Side-chain replacements in a minibinder against a Paenibacillus 8-oxo-dGTP diphosphatase

A site that mixes charged groups with exposed rings poses a chemical problem: a binder must cover nonpolar surface without stripping water from charges it cannot pair. The site considered here, on the 8-oxo-dGTP diphosphatase of Paenibacillus, combined helical glutamates with loops bearing aromatic, acidic and basic residues.

The target sequence was: MSIITDAKGNVFESFHVVAESALETMTLESPLTHALTVVRQGDKVLLLFNKWRRNWELPGGLIEQGETARDCIMRELQEETNQSAANVVFKGLMKFDLQPSFHGPQWTEYGALFAGELMDWREFEANDEAEQVMLWCRESDIGPIAEIERKLIEFA

The starting minibinder, of 64 residues, was: MKIRVYRISRRDFKRVLKRFLEQGAKVYKVSDNVYVLELGDLKYAAILKSKGSDNYAELIIIED

Modelled complex:
Amino acid sequence: MSIITDAKGNVFESFHVVAESALETMTLESPLTHALTVVRQGDKVLLLFNKWRRNWELPGGLIEQGETARDCIMRELQEETNQSAANVVFKGLMKFDLQPSFHGPQWTEYGALFAGELMDWREFEANDEAEQVMLWCRESDIGPIAEIERKLIEFA
Amino acid sequence: MKIRVYRISRRDFKRVLKRFLEQGAKVYKVSDNVYVLELGDLKYAAILKSKGSDNYAELIIIED
């Protein structure tokens, strides 16, 4: 039924391929709160290490008032990683059912998933969210990365 | 009773607070730096702290 459930009981319920233009007008039963992006260089995937959660994560964050999901991902990518992506494509909506944790009470939400190609590498600077970045080869063991994050890469 | 502790940015704490409020939670500001958030059996205590230039919150999550 669901795509994956992690060890903490968080659920990646479903993935929905819809037109990006529909995001501004469609009615969702749960809020669209955030955007994530898979940015690649060849087979490598750009990740950041979140200094608070102590996990490797895809770039992304909360959609702010007045911005589109695409605006959000372009802003968050720059803020969190100091990198840019070309040929950014909307892949679809992710639906999550989350257990109570650092994000708040039990919560159901949608996120927008994008994919893009890494532009020229820029030197990373630590910031409010990330202490480092990497281009991850999926064969290598980098320690903590959420099982749901790993799964999301398959949809991009 | 289970207790979990997390450290999050103050920006993320504002998100947590908003989500509790949107679900009809009771929010108590105990002091300038301490909140208690209650939603059914779920209770969070949030303590706002600073260490050097980092401003963060510690969330203490209690479930009955």
């Amino acid at each position: 039924m669901s795509i994956i459930t992690d060890a903490k009981g968080n659920v990646f319920e479903s993935f929905h391929v819809v037109a990006e233009s529909a995001l501004e007008t469609m009615t969702l039963e749960s809020p669209l709160t955030h955007a994530l992006t898979v940015v690649r260089q060849g087979d490598k995937v750009l990740l950041l290490f979140n200094k608070w959660r102590r996990n490797w994560e895809l770039p992304g964050g909360l959609i702010e008032q007045g911005e589109t999901a695409r605006d959000c991902i372009m802003r968050e990518l720059q803020e969190e990683t100091n990198q840019s992506a070309a040929n950014v494509v909307f892949k679809g909506l992710m639906k999550f059912d989350l257990q109570p944790s650092f994000h708040g009470p039990q919560w159901t939400e949608y996120g927008a998933l994008f994919a893009g190609e890494l532009m020229d590498w820029r030197e990373f600077e630590a910031n409010d969210e990330a202490e480092q970045v990497m281009l991850w080869c999926r064969e290598s063991d980098i320690g903590p990365i959420a099982e749901i994050e790993r799964k999301l890469i398959e949809f991009a | 009773m289970k207790i979990r502790v997390y450290r999050i940015s103050r920006r993320d704490f504002k998100r947590v607070l908003k989500r509790f409020l949107e679900q009809g939670a009771k929010v108590y500001k105990v002091s300038d730096n301490v909140y208690v958030l209650e939603l059914g059996d779920l209770k969070y205590a949030a303590i706002l702290k600073s260490k050097g230039s980092d401003n963060y919150a510690e969330l203490i999550i209690i479930e009955d």

All structures and outcomes were predictions, with no measured affinities behind them. Each mutant was built on, and compared with, the best design up to that point, called the parent.

D54S+I61L scored far below the starting design. Binder D54 had formed a salt bridge with target K51 and rested against W52, whereas serine only grazed K51. Leucine at binder position 61 met target P100 instead of S101. The lost charge pair was a plausible cause, although the two replacements were not separated.

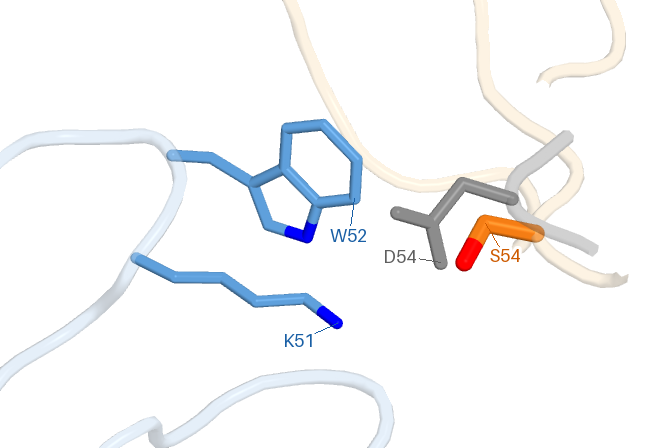
D54S is shown beside target K51 and W52, with the old side chain in gray, the new one in orange and target residues in blue. Throughout, dashed lines are the polar contacts of just the one model drawn; the text counts only contacts that most of the models share.

I8H+R19L was predicted to be severely damaging. Binder I8 had only brushed target W52 and F102, but binder R19 had paired with target E109, hydrogen-bonded to the H103 backbone and lain against P105 and W107. Leucine cannot make those polar interactions, though the mutant could not be placed reliably enough to check this explanation.

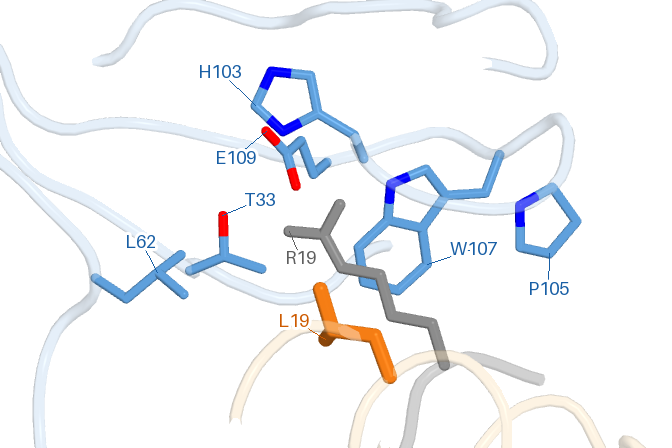
R19L is shown with target H103, P105, W107 and E109.

R4S+Y56F was inferior by the score. Binder R4 had hydrogen-bonded to the backbone of target P100, and binder Y56 had leaned on target W52. Neither new residue kept a persistent contact, so either loss could have mattered.

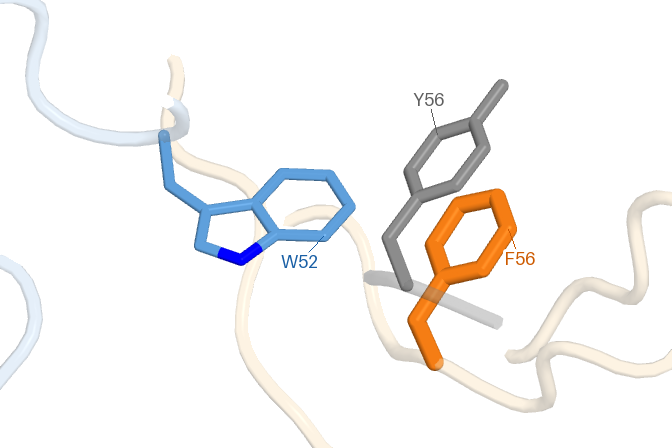
Y56F is shown beside target W52.

F20W+Y56K was expected to reduce affinity sharply. Binder F20 had covered target G104 and P105, while binder Y56 had met target W52. No dependable complex emerged. Tryptophan may have crowded the loop, and lysine offered no ring to set against the target's indole.

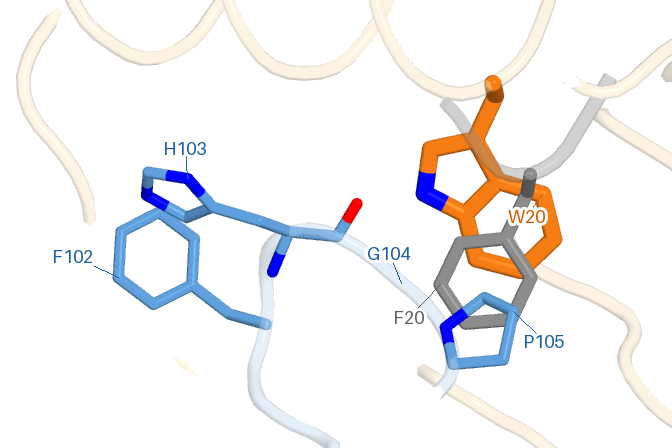
F20W is shown against target F102, H103, G104 and P105.

D12N+I61N scored far below the parent. Binder D12 had formed a salt bridge with target R53, despite lying near the like charge of E129, and binder I61 had touched target S101. The asparagines removed a charge and a nonpolar side chain, but the mutant's placement was too uncertain to trace the consequences.

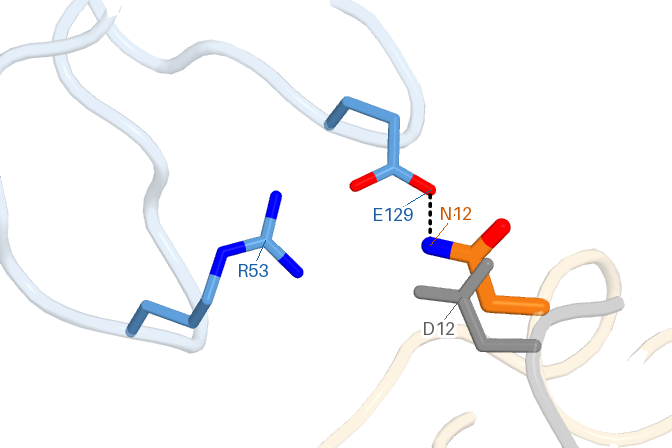
D12N is shown with target R53 and E129.

S9K+F20W was predicted to be strongly damaging. Larger side chains replaced binder S9, beside target W52, and binder F20, over target G104 and P105. Neither mutant containing F20W gave a reliable binding mode, which cast suspicion on the tryptophan without isolating it.

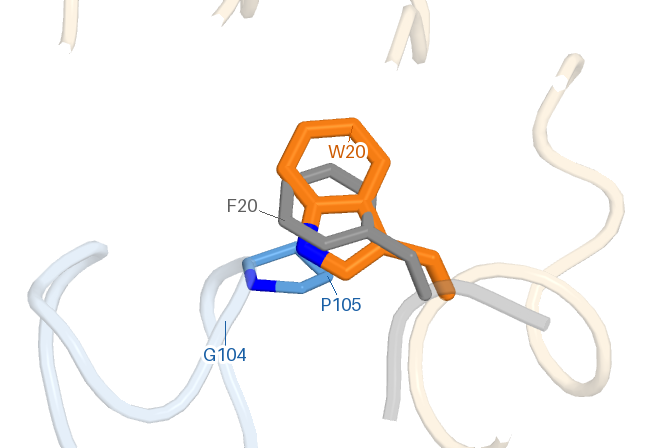
F20W is shown beside target G104 and P105.

R11K+R15I scored above the starting design and became the parent. Binder R11 had paired with target E129 while lying near the positive R75; lysine merely grazed target E64. Binder I15 kept the arginine's contact with target L62, and binder Y6 gained a hydrogen bond to target S101. Isoleucine plausibly suited a leucine neighbour better than a charged residue had, but either replacement could have supplied the gain.

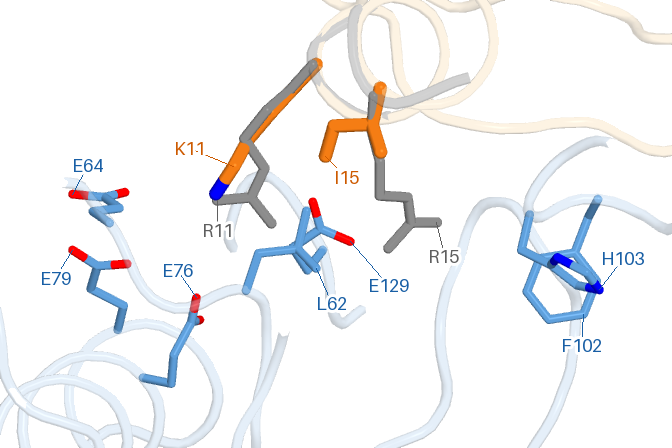
R11K and R15I are shown with target L62, E64, E76, E79 and E129.

S9G+S53K was expected to enhance affinity greatly, and both replacements were carried forward. Their own contacts explained little: glycine, like serine, skimmed target W52 and E129, and the new lysine only just reached target D128. The binder shifted, however, so that its K11 formed salt bridges with target E76 and E79 and its I8 met target F102. Binder D12 escaped the like charge of target E129, while binder R4 and Y6 lost their hydrogen bonds. The altered loops may have permitted a better seating, perhaps through the backbone freedom of glycine.

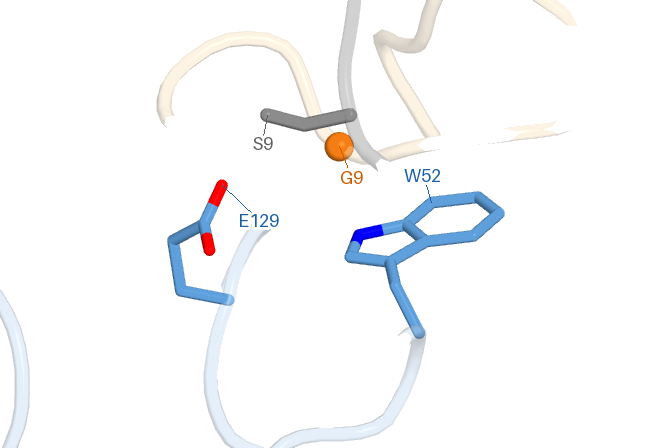
S9G is shown near target W52 and E129.

K11H+D54H was far inferior by the score. Binder K11, although near target R75, had formed salt bridges with E76, E79 and E80; histidine retained only the contacts with target E129. At binder position 54, the salt bridge to target K51 became a hydrogen bond, and neighbouring binder N55 lost its packing against target D128. Histidine, being mostly neutral, probably substituted poorly for either charge.

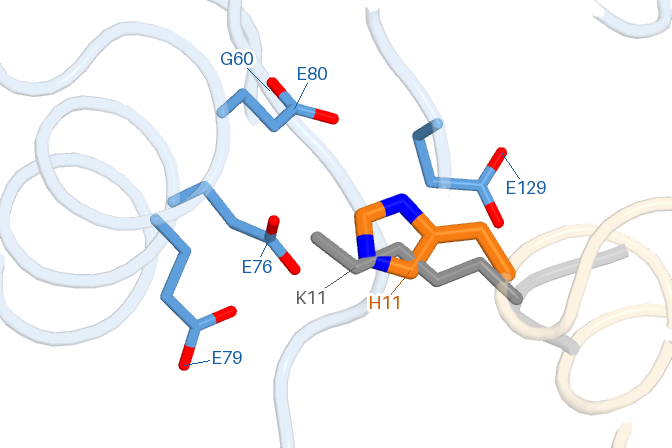
K11H is shown with target E76, E79, E80 and E129.

A large drop in affinity was predicted for V16H+L39Y. Histidine kept the valine's contacts with target F102 and H103 and added L62, while tyrosine stayed on target P105. Yet the binder moved, and its K11 lost salt bridges to target E76 and E80 and a backbone hydrogen bond to E129. Extra bulk may have gained local contact at the expense of the overall fit.

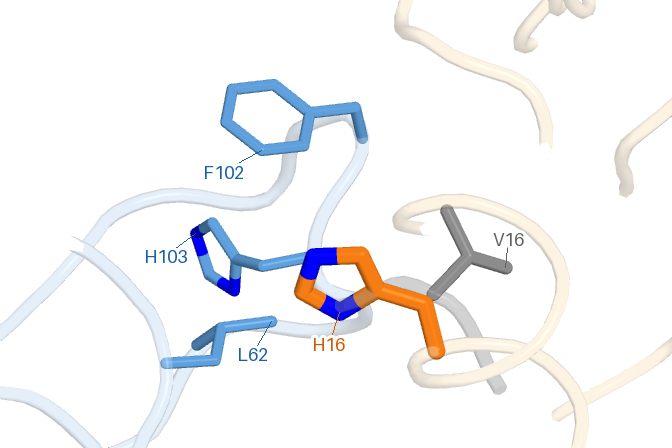
V16H is shown among target L62, F102 and H103.

D12A+I15S scored far below the parent. Binder D12 had paired with target R53, touched F102 and hydrogen-bonded to H103, and binder I15 had covered target L62 and H103. The smaller residues made only glancing contacts, the binder shifted, and its K11 lost interactions with target E80 and E129. This stretch of helix therefore appeared to help hold the binder in position.

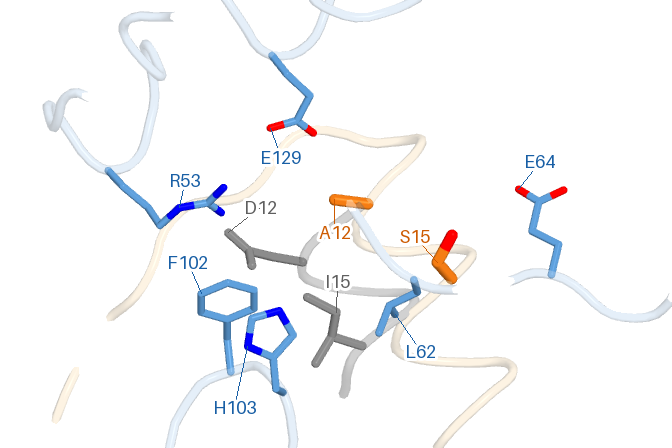
D12A and I15S are shown with target R53, L62, F102 and H103.

V16T+L42R was predicted to be damaging. Threonine hydrogen-bonded to target H103 but gave up the valine's contact with F102, and binder D12 lost its own hydrogen bond to that histidine. Arginine reached target G104 as well as P105, while binder Y44 lost its bond to the G104 backbone. The new polar groups seemed to displace existing interactions.

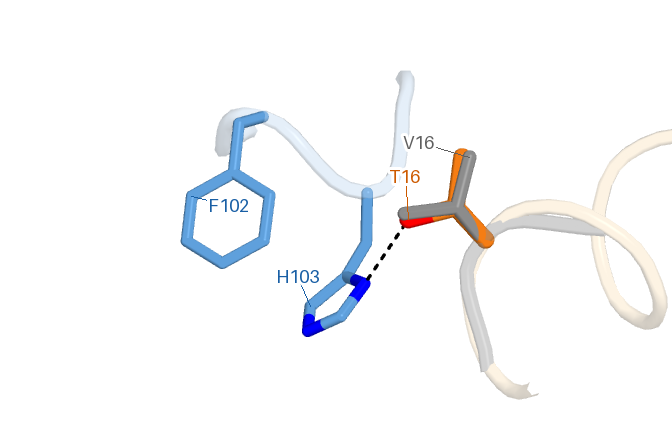
V16T is shown beside target F102 and H103.

K18Y+L21K was superior by the score and became the parent. Binder K18 had touched target L62 and hydrogen-bonded to the I63 backbone; tyrosine lay instead against target T33 and W107. Binder R19 also regained its salt bridge with target E109. Position 21 made no lasting target contact before or after, so the aromatic packing was the likelier, though unproven, source of the gain.

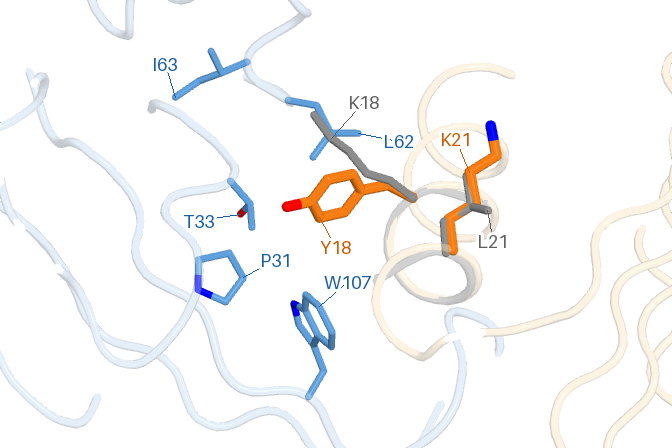
K18Y and L21K are shown with target T33, L62, I63 and W107.

Q23L+Y56F scored about level with the parent, which was retained. Leucine kept the glutamine's contact with target W107 and added P105, and phenylalanine preserved the contact with target W52. In this setting, the hydroxyl of binder Y56 appeared dispensable.

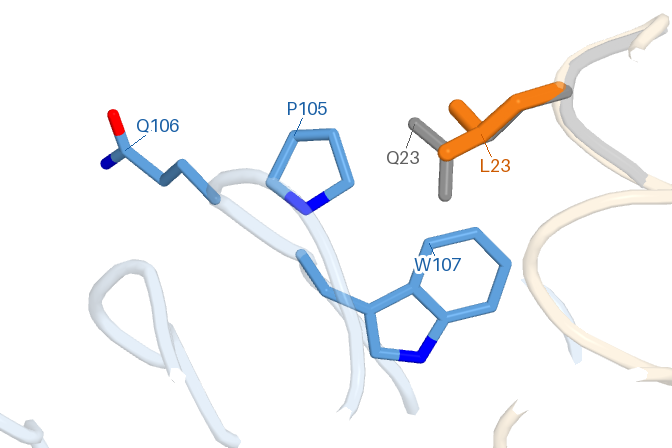
Q23L is shown with target P105, Q106 and W107.

Y28E+Y56F was predicted to be tolerated, with no clear gain, and was not kept. Binder position 28 had no stable target contact in either form, and phenylalanine again rested on target W52, supporting the view that a ring sufficed there.

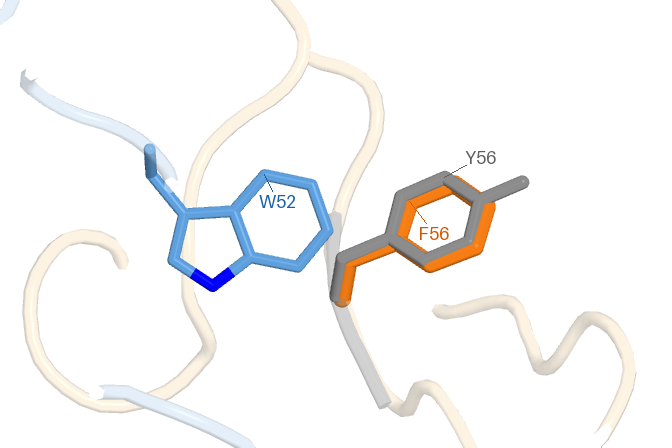
Y56F is shown next to target W52.

R19P+D54A was expected to reduce affinity severely. Binder R19 had paired with target E109 and lain along H103 and W107, while binder D54 had paired with target K51 and touched W52. No trustworthy complex was obtained. Both charges were gone, and proline, lacking a backbone hydrogen-bond donor, may also have distorted the helix.

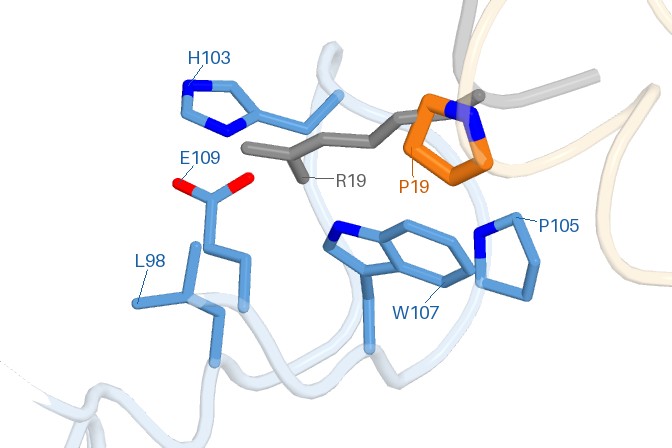
R19P is shown with target H103, P105, W107 and E109.

V16S+E22S scored below the parent. Like threonine before it, serine at binder position 16 hydrogen-bonded to target H103, here through the target backbone, but lost F102. Binder position 22 still touched target W107, while binder R19 lost its salt bridge to target E109. Added contacts from binder D12 and Y44 apparently did not compensate.

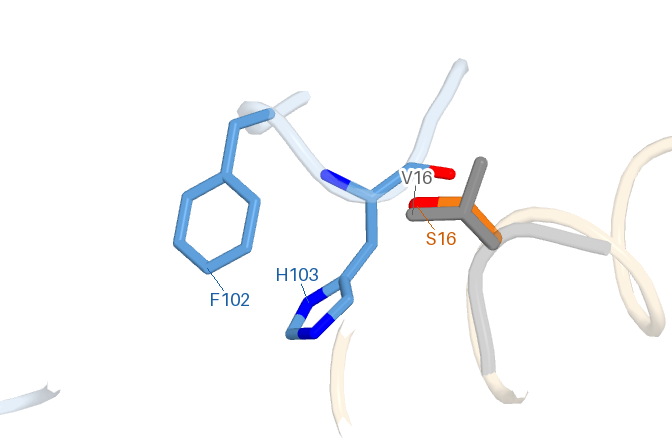
V16S is shown beside target F102 and H103.

Y18H+L42A was inferior to the parent by the score. Histidine kept the contact with target T33 but not W107, and alanine fell short of target P105. Binder F20 gained contact with that proline and binder Y44 bonded to the target S101 backbone, but the lost packing probably outweighed these gains.

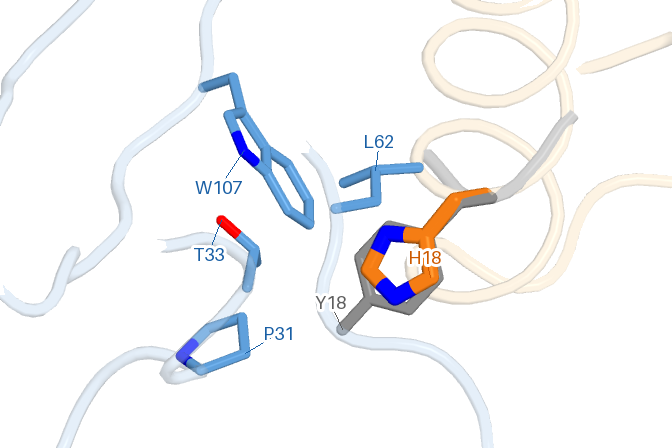
Y18H is shown with target P31, T33, L62 and W107.

The best design overall carried S9G+R11K+R15I+K18Y+L21K+S53K. It scored far above the starting design, and its interface was predicted with confidence.

Its sequence was: MKIRVYRIGRKDFKIVLYRFKEQGAKVYKVSDNVYVLELGDLKYAAILKSKGKDNYAELIIIED

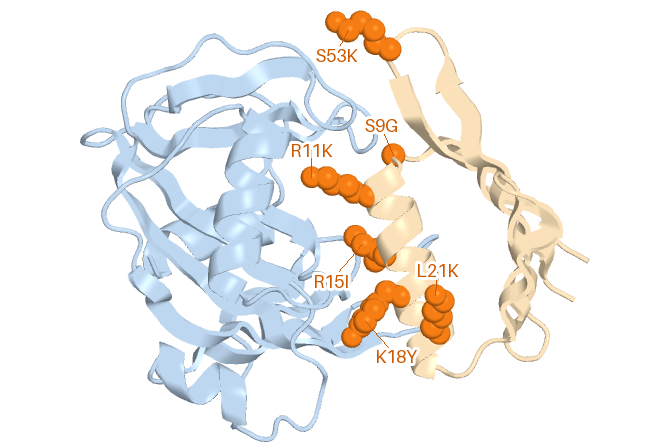
The final complex is shown with the target in pale blue, the binder in pale orange and side chains that differ from the start as orange spheres.

Taken together, the predictions favored a binder helix that matched the target's charges: K11 against target E76, E79 and E80, D12 against target R53, and R19 against target E109. Among these they favored compact nonpolar residues, I15 and V16, over target L62, F102 and H103, and the aromatic Y18 against target T33 and W107. On the binder's strands, the preferred pattern placed L39 and L42 on target P105, an acid at position 54 beside target K51, and a ring at 56 on target W52. Glycine at 9 and lysine at 53 were favored as a pair, apparently for their effect on seating.

The predictions disfavored mutants that removed the paired charges, made position 15 or 16 small and polar, added bulk at 16, 20 or 39, shortened or charged position 42, or put proline in the helix. Because every mutant carried two replacements, these preferences for individual positions remained inferences.